# Antibody variants against a FeoA-like protein

The surface covered by this antibody Fv consisted of several strands, a loop bearing a phenylalanine, and the start of a helix, with arginines scattered among its hydrophobic residues. It belongs to the ferrous iron transporter FeoA-like domain-containing protein from Actinomycetaceae.

Target sequence: MLLSQCPKRVRAKVAELDISEENLLRLHELGLRPGVNLHVVNRAAFGGVVVNIDGARVAVDRRSAHHINVEVIK

Starting binder: VH: EVTLKESGPALVKPTQTLTLTCTFSGFSLSSDDISVGWIRQPPGKALEWLANIFEQDHKFYNPSLKNRLTISKDTSKNQVVLTMTNMDPVDTATYYCARIDWFDMYVWGQGTMVTVSS VL: DIQMTQSPSSLSASVGDRVTITCLASEDIQKYLAWYQQKPGKAPKLLIYAASTLQSGVPSRFSGSGSGTDYTLTISSLQPEDFATYYCQQTFIAPPTFGGGTKVEIK

A model of the two together, with the target as the first chain:
Amino acid sequence: MLLSQCPKRVRAKVAELDISEENLLRLHELGLRPGVNLHVVNRAAFGGVVVNIDGARVAVDRRSAHHINVEVIK
Amino acid sequence: EVTLKESGPALVKPTQTLTLTCTFSGFSLSSDDISVGWIRQPPGKALEWLANIFEQDHKFYNPSLKNRLTISKDTSKNQVVLTMTNMDPVDTATYYCARIDWFDMYVWGQGTMVTVSS
Amino acid sequence: DIQMTQSPSSLSASVGDRVTITCLASEDIQKYLAWYQQKPGKAPKLLIYAASTLQSGVPSRFSGSGSGTDYTLTISSLQPEDFATYYCQQTFIAPPTFGGGTKVEIK
């Protein structure tokens, strides 16, 4: 599923990021890489997502969140 | 450049539904590419966010007002429309529409004053 | 909701003074903070975004700083056209909330 569609409190793993190389580096520096576990904490202020990655809160803009695939973890 | 202008009634009676229109113009974007927010400001008070509508018709509302607000795009008229039901005197405010730019910042319209009184 | 506490609520200063306005967030907003200027009868105008990035066309006497929960707007040398109300806004978590405003009056 897309990260933009992932409900709150759902644990997921980052699968694929269909993001431009420039923006991909920024997201990787925030800890958003393939294979990383996360859960959605809240909606971001402008339609994105705030996720928790290893205890850190990371805001993902709505445009990037529409291009990040995640797999739900039980 | 895309510019926005608010329009709607200056006076509304309690319990009535307010309809506000944000009309946008310019050469840069179709209405489906425009993201718009609505913010209000009661006289002498702080700004309060009401709603945002984004490029793919994704809609977000202030949770405290969600049951009273509806935001939509009317692409045939180049407009974004906000409706707010069950108006009360505490809803008296200047209502702004604002374009949400690429950096997720508001570029504000001029605002329209709405007074709610008997 | 993230609450934004802005101080002072008002201040009075002379042309040429250094003016500092503070905004405190109830939670870490990771520099997702904007500053707006609003003159009487007008819409807010963006001054600063991402806590410290100056919007194009805004005079260099305006600057922003801060991190975590504590943010500051500074006007290094107050000008007559700077009398206005200033608002901060957190742009991290929905809803995007505003501070209560700081009215700056010129003596």
């Amino acid at each position: 599923m897309l990260l933009s569609q992932c409900p709150k409190r759902v644990r997921a793993k980052v699968a694929e990021l269909d993001i431009s190389e420039e923006n991909l580096l920024r997201l990787h520096e925030l800890g958003l890489r393939p294979g990383v576990n996360l859960h959605v904490v809240n909606r971001a202020a402008f339609g994105g997502v705030v996720v928790n990655i290893d205890g850190a809160r990371v805001a993902v803009d709505r445009r990037s969140a529409h291009h990040i695939n995640v797999e739900v973890i039980k | 450049e895309v510019t926005l202008k608010e329009s709607g009634p200056a006076l509304v009676k309690p319990t009535q539904t307010l309809t506000l229109t944000c009309t946008f113009s310019g050469f840069s974007l179709s209405s489906d590419d425009i993201s718009v927010g609505w913010i209000r400001q009661p006289p002498g008070k702080a700004l309060e966010w009401l709603a945002n509508i984004f490029e793919q018709d994704h809609k977000f509302y202030n949770p405290s007002l969600k049951n009273r607000l509806t935001i939509s795009k009317d692409t045939s008229k180049n407009q974004v429309v906000l409706t707010m039901t069950n108006m009360d005197p505490v809803d008296t405010a200047t209502y702004y529409c604002a374009r949400i730019d690429w950096f997720d910042m508001y570029v504000w319209g001029q605002g329209t004053m709405v007074t709610v009184s008997s | 909701d993230i609450q934004m506490t802005q101080s002072p609520s008002s201040l009075s200063a002379s042309v040429g003074d250094r003016v500092t306005i503070t905004c405190l967030a109830s939670e870490d907003i990771q520099k997702y903070l904007a500053w707006y200027q609003q003159k009487p009868g007008k819409a807010p105008k963006l001054l600063i975004y991402a806590a410290s990035t100056l919007q194009s066309g805004v005079p260099s006497r305006f600057s922003g700083s801060g991190s975590g929960t504590d943010y500051t707007l500074t006007i290094s040398s107050l000008q007559p056209e700077d009398f206005a109300t200033y608002y901060c806004q957190q742009t991290f978590i929905a809803p995007p909330t505003f501070g209560g405003g700081t009215k700056v009056e010129i003596k």

All structures and binding outcomes here were computed, and none was measured. Residues are numbered sequentially along each chain, not by an antibody scheme. Each design was made from, and compared with, the best one so far, called the reference.

## 1. Heavy-chain D104K

Heavy-chain D104, in CDR-H3, lay against target F46 and formed salt bridges with target R62 and R63. In this binder, D104K was predicted to boost binding, and it became the reference.

The lysine lost both bridges and only grazed F46. However, heavy-chain W102 left target R63 and settled against target A44, A59 and V60. This new seating of a large hydrophobic ring may have outweighed the lost charge pairs.

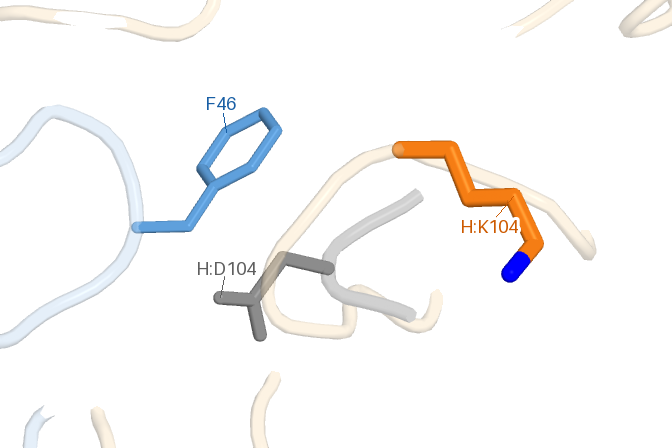
Heavy-chain D104K near target F46, with the old binder laid onto the new pose (old side chain gray, new orange, target blue). Only one of the repeated predictions is pictured each time, with dashes for its possible hydrogen bonds; a bond that most other predictions lack is treated as absent in the text.

## 2. Heavy-chain D101E

Heavy-chain D101, also in CDR-H3, only brushed target F46. With D101E, predicted affinity decreased relative to the reference, so aspartate stayed.

The longer side chain reached target R63 and formed a salt bridge. That contact did not explain the decline, but it showed that an added charge pair need not improve a design.

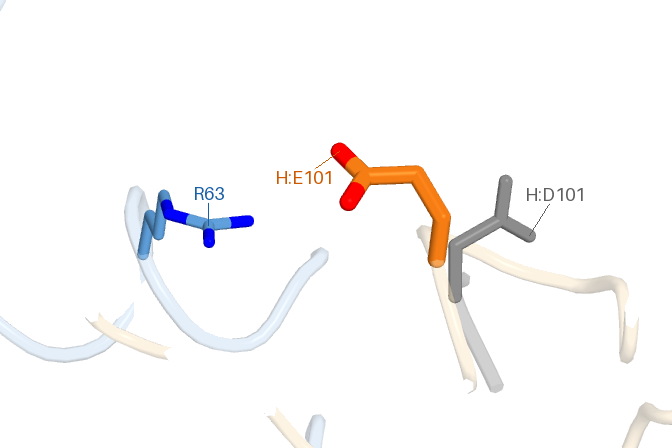
Heavy-chain D101E with target R63.

## 3. Heavy-chain H58F and K104R

Heavy-chain H58, in CDR-H2, sat at the fringe of target R62 and H66, while heavy-chain K104 grazed target F46. For H58F with K104R, predicted affinity went up, and both were carried forward.

The phenylalanine rested against target R43 and R62, and the new arginine still hardly met F46. Aromatic rings can pair favorably with arginines, but this design could not assign the gain to either mutation.

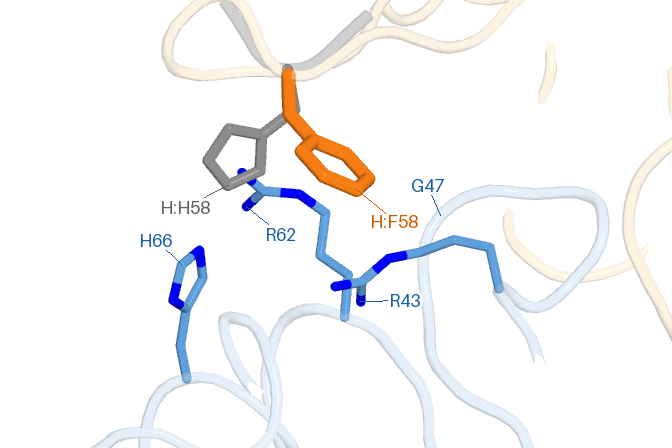
Heavy-chain H58F with target R43, G47, R62 and H66.

## 4. Heavy-chain F60D

Heavy-chain F60, in CDR-H2, leaned on target R43 and A45. In this binder, F60D strengthened modelled binding and joined the reference.

The aspartate formed a salt bridge with R43. A complementary charge probably suited this arginine better than the ring had.

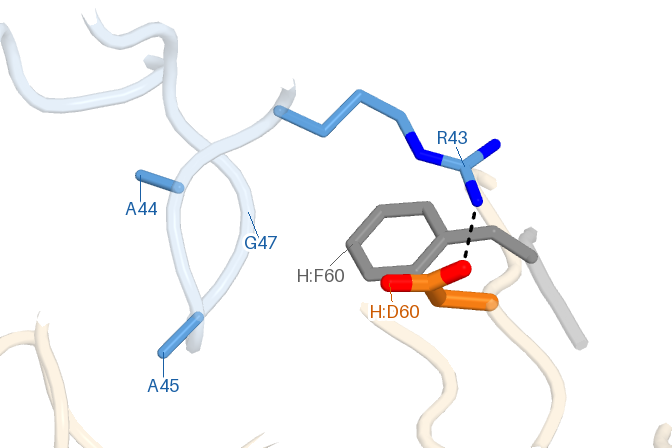
Heavy-chain F60D with target R43, A44, A45 and G47.

## 5. Heavy-chain R104L

Heavy-chain R104 made only glancing contact with target F46. The R104L variant fell far below the reference in predicted affinity and was dropped.

Leucine touched F46 just as lightly, but heavy-chain W102 lost its packing against target A44 and F46. The positive side chain may therefore have acted indirectly, by supporting the shape of CDR-H3.

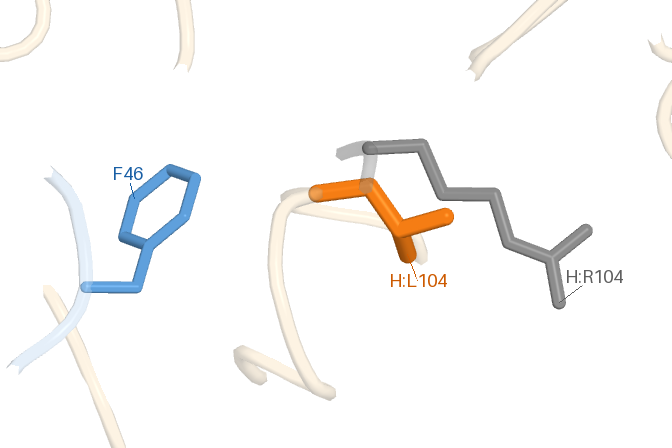
Heavy-chain R104L beside target F46.

## 6. Heavy-chain I100L

Heavy-chain I100, in CDR-H3, pressed against target F46. For I100L, computed affinity was essentially flat, and isoleucine was kept.

Leucine preserved the contact. The two isomers are similarly hydrophobic, and their different branching apparently mattered little.

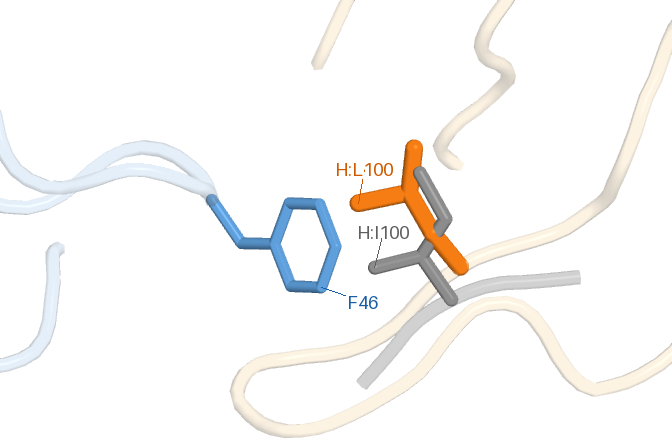
Heavy-chain I100L beside target F46.

## 7. Heavy-chain F54H and light-chain F92Y

Heavy-chain F54, in CDR-H2, covered target F46 and G47. Light-chain F92, in CDR-L3, lay across target V50, R57 and A59 and shared a backbone hydrogen bond with target A45. In this binder, F54H with F92Y was predicted to reduce binding sharply, and neither was retained.

The histidine hydrogen-bonded to the F46 backbone and traded G47 for target R62. The tyrosine kept the A45 bond but lost R57, and heavy-chain W102 came away from target A44, F46 and G48. More polar rings may have suited these sites poorly, though their separate effects remained unknown.

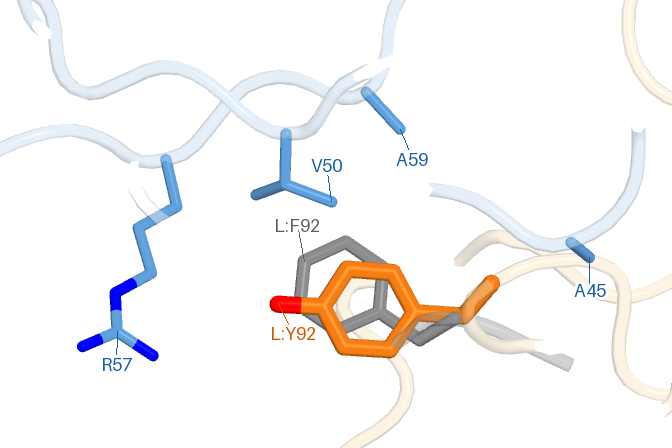
Light-chain F92Y with target A45, V50, R57 and A59.

## 8. Heavy-chain N52M

Heavy-chain N52, in CDR-H2, scarcely reached target A45 and F46. With N52M, predicted affinity roughly matched that of the reference, which stayed unchanged.

Methionine did pack against F46. The cost of ordering its flexible side chain may have offset the added contact.

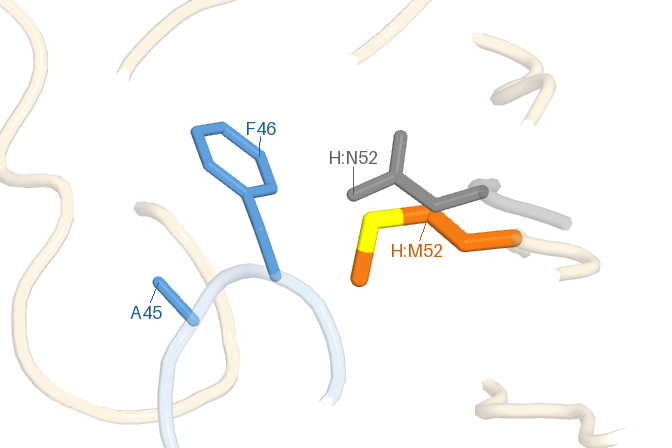
Heavy-chain N52M with target A45 and F46.

## 9. Heavy-chain R104Y

Heavy-chain R104, at the edge of target F46, was next replaced by an aromatic residue. For R104Y, predicted affinity went steeply down, and arginine stayed.

Tyrosine made little contact itself. Heavy-chain S35 gained a hydrogen bond to target R62, but heavy-chain W102 lost target A44 and F46, as it had with leucine. This suggested that bulk could not stand in for positive charge.

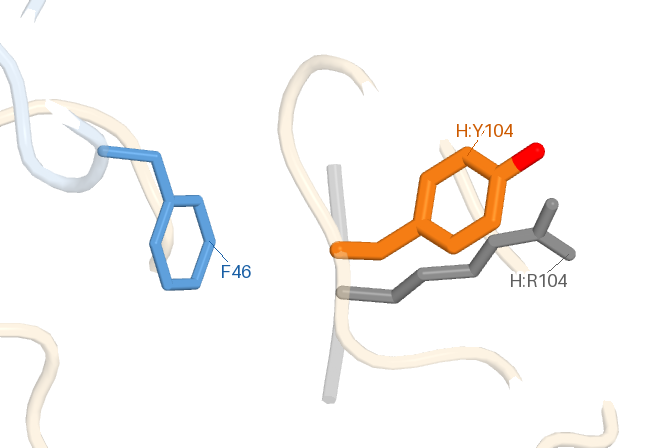
Heavy-chain R104Y beside target F46.

## 10. Heavy-chain Q56H

Heavy-chain Q56, in CDR-H2, skimmed target R62 and H66. In this binder, Q56H did not appreciably alter predicted binding and was not adopted.

Histidine made no lasting contact with the target, so the position was probably too peripheral to matter much.

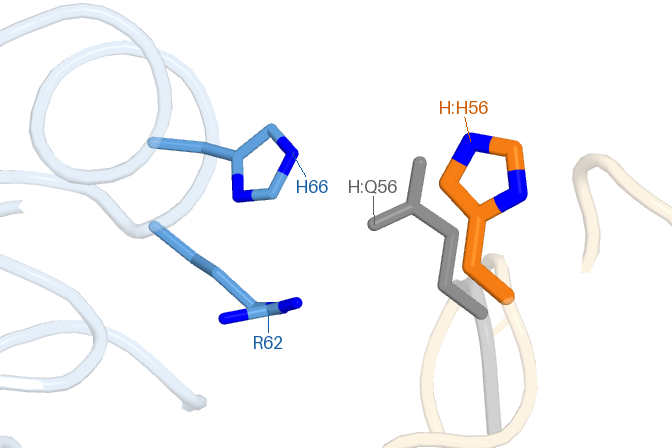
Heavy-chain Q56H with target R62 and H66.

## 11. Heavy-chain D101E and light-chain T91V

Heavy-chain D101 brushed target F46, while light-chain T91, in CDR-L3, packed against it. The variant carrying D101E and T91V had lower predicted affinity than the reference and was set aside.

Valine kept the F46 contact, the glutamate found no stable target partner, and heavy-chain W102 lost target A44, F46 and G48. Since D101E had been unfavorable alone in an earlier reference, the decline could not be pinned on T91V.

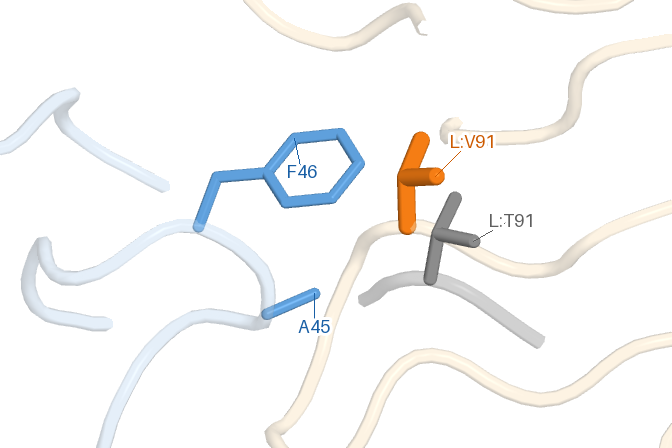
Light-chain T91V with target A45 and F46.

## 12. Light-chain I93Y

Light-chain I93, in CDR-L3, rested on target N42 and V50. For I93Y, computed affinity went down, and isoleucine remained.

Tyrosine kept both contacts and hydrogen-bonded to target R57, but light-chain E27 lost its salt bridge to that arginine. The new bond plausibly displaced a more valuable interaction.

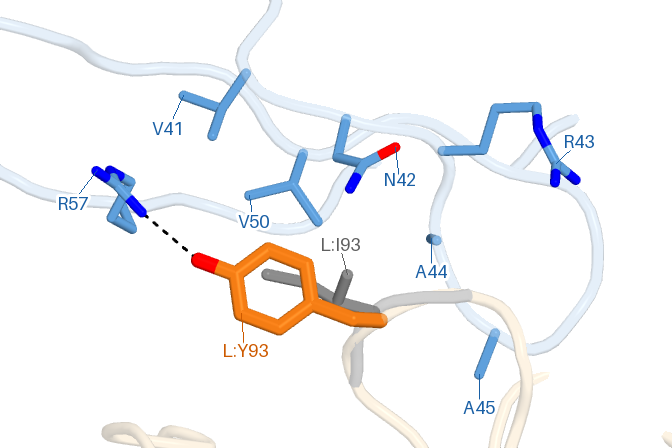
Light-chain I93Y among target residues including N42, V50 and R57.

## 13. Heavy-chain F58L

In the reference, heavy-chain F58 lay along target R62. F58L left predicted binding about the same, and phenylalanine was kept.

Leucine also packed against R62, suggesting that this contact did not require an aromatic ring.

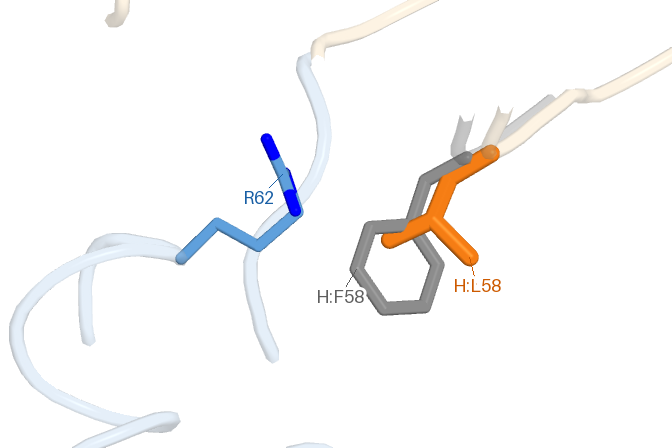
Heavy-chain F58L beside target R62.

## 14. Heavy-chain F58E

Here an acid replaced the heavy-chain F58 ring beside target R62. With F58E, modelled affinity was comparable to that of the reference, which stood.

Glutamate lay against R62 and hydrogen-bonded to target H66, while heavy-chain W102 lost target F46 and G48. These changes may have cancelled, or each may have been minor.

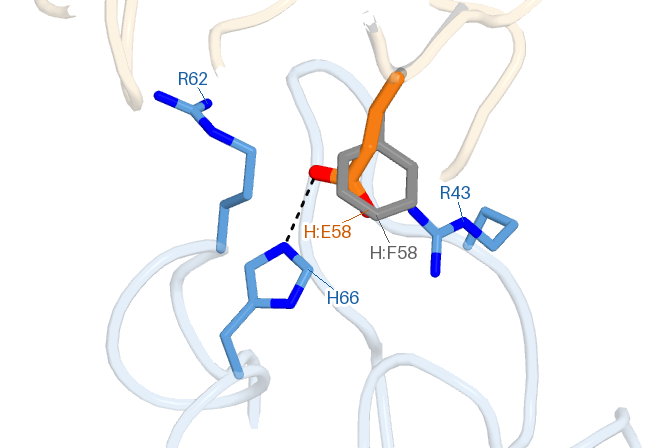
Heavy-chain F58E with target R43, R62 and H66.

## 15. Heavy-chain F58S

This mutation removed most of the bulk that heavy-chain F58 presented to target R62. For F58S, predicted affinity was about level, and the reference was retained.

Serine hardly reached R62, so packing here apparently contributed little. That hinted that K104R mattered more in design 3, although it was never tested alone.

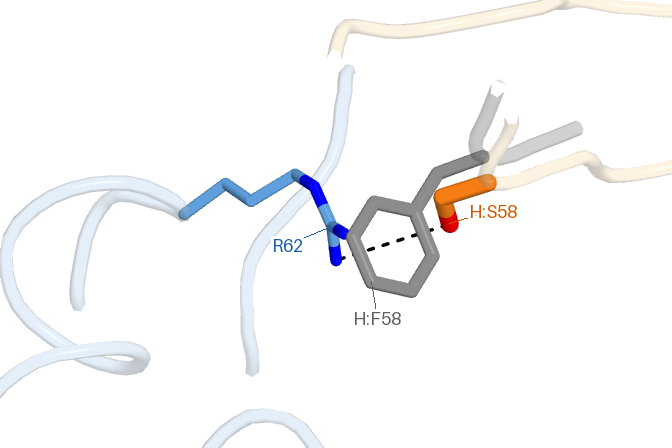
Heavy-chain F58S beside target R62.

## 16. Heavy-chain I100E

Heavy-chain I100 offered a hydrocarbon surface to target F46. In this binder, I100E was predicted to weaken binding greatly and was discarded.

Glutamate still lay against F46. Given that leucine had been tolerated, the likely cost was stripping water from a charged group beside a nonpolar ring.

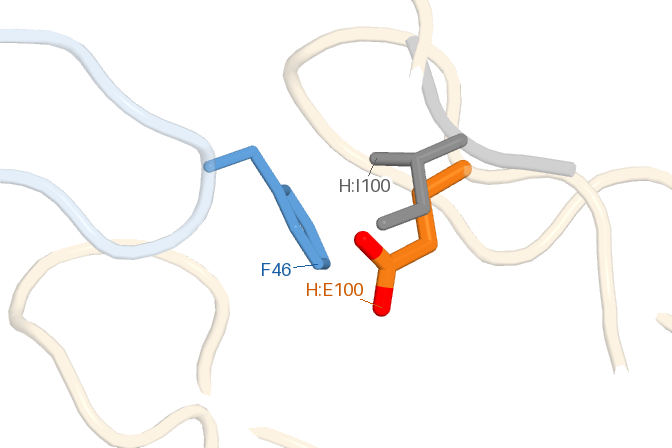
Heavy-chain I100E beside target F46.

## 17. Heavy-chain F103S

Heavy-chain F103, in CDR-H3, had only marginal contact with target F46. With F103S, predicted affinity dropped below the reference, and phenylalanine stayed.

Serine's contact was equally slight, but heavy-chain W102 lost target A44, F46 and G48. The phenylalanine may have braced the loop that positioned its neighbor.

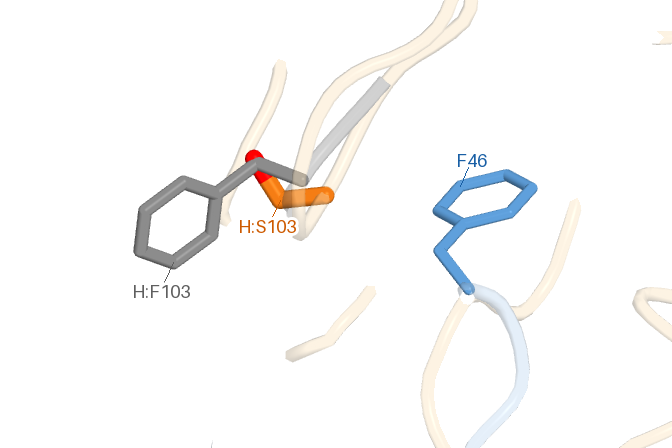
Heavy-chain F103S beside target F46.

## The best design and what the target wants

Design 4 ranked highest, with predicted binding far better than the start and a confidently modelled interface. It differed from the start by heavy-chain H58F, F60D and D104R.

Final binder: VH: EVTLKESGPALVKPTQTLTLTCTFSGFSLSSDDISVGWIRQPPGKALEWLANIFEQDFKDYNPSLKNRLTISKDTSKNQVVLTMTNMDPVDTATYYCARIDWFRMYVWGQGTMVTVSS VL: DIQMTQSPSSLSASVGDRVTITCLASEDIQKYLAWYQQKPGKAPKLLIYAASTLQSGVPSRFSGSGSGTDYTLTISSLQPEDFATYYCQQTFIAPPTFGGGTKVEIK

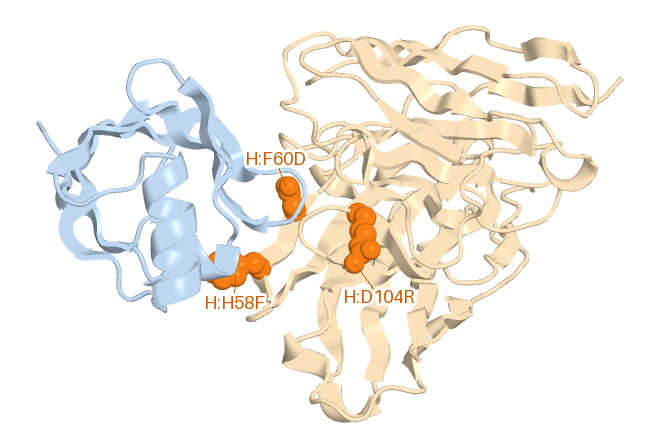
The final complex, with the target pale blue, the binder pale orange and side chains that differ from the start as orange spheres.

The predictions favored a largely nonpolar enclosure for target F46, including heavy-chain F54, W102 and M105, isoleucine or leucine at heavy-chain 100, and light-chain T91 and P96. Light-chain F92 and I93 covered the neighboring strands, while the backbones of light-chain F92 and A94 bonded to target A45 and R43. Around this core, acids met arginines: heavy-chain D60 with target R43, heavy-chain E55 with target R62, and light-chain E27 with target R57.

In CDR-H3, the predictions favored a positive residue at heavy-chain 104, phenylalanine at 103 and aspartate at 101, although none made much direct contact. Their role may have been to seat heavy-chain W102, since every design in which it lost target A44 fared worse. Heavy-chain 52, 56 and 58 tolerated the substitutions tried.

The predictions argued against an acid at heavy-chain 100, leucine or tyrosine at heavy-chain 104, tyrosine at light-chain 93, and the combination of more polar rings at heavy-chain 54 and light-chain 92.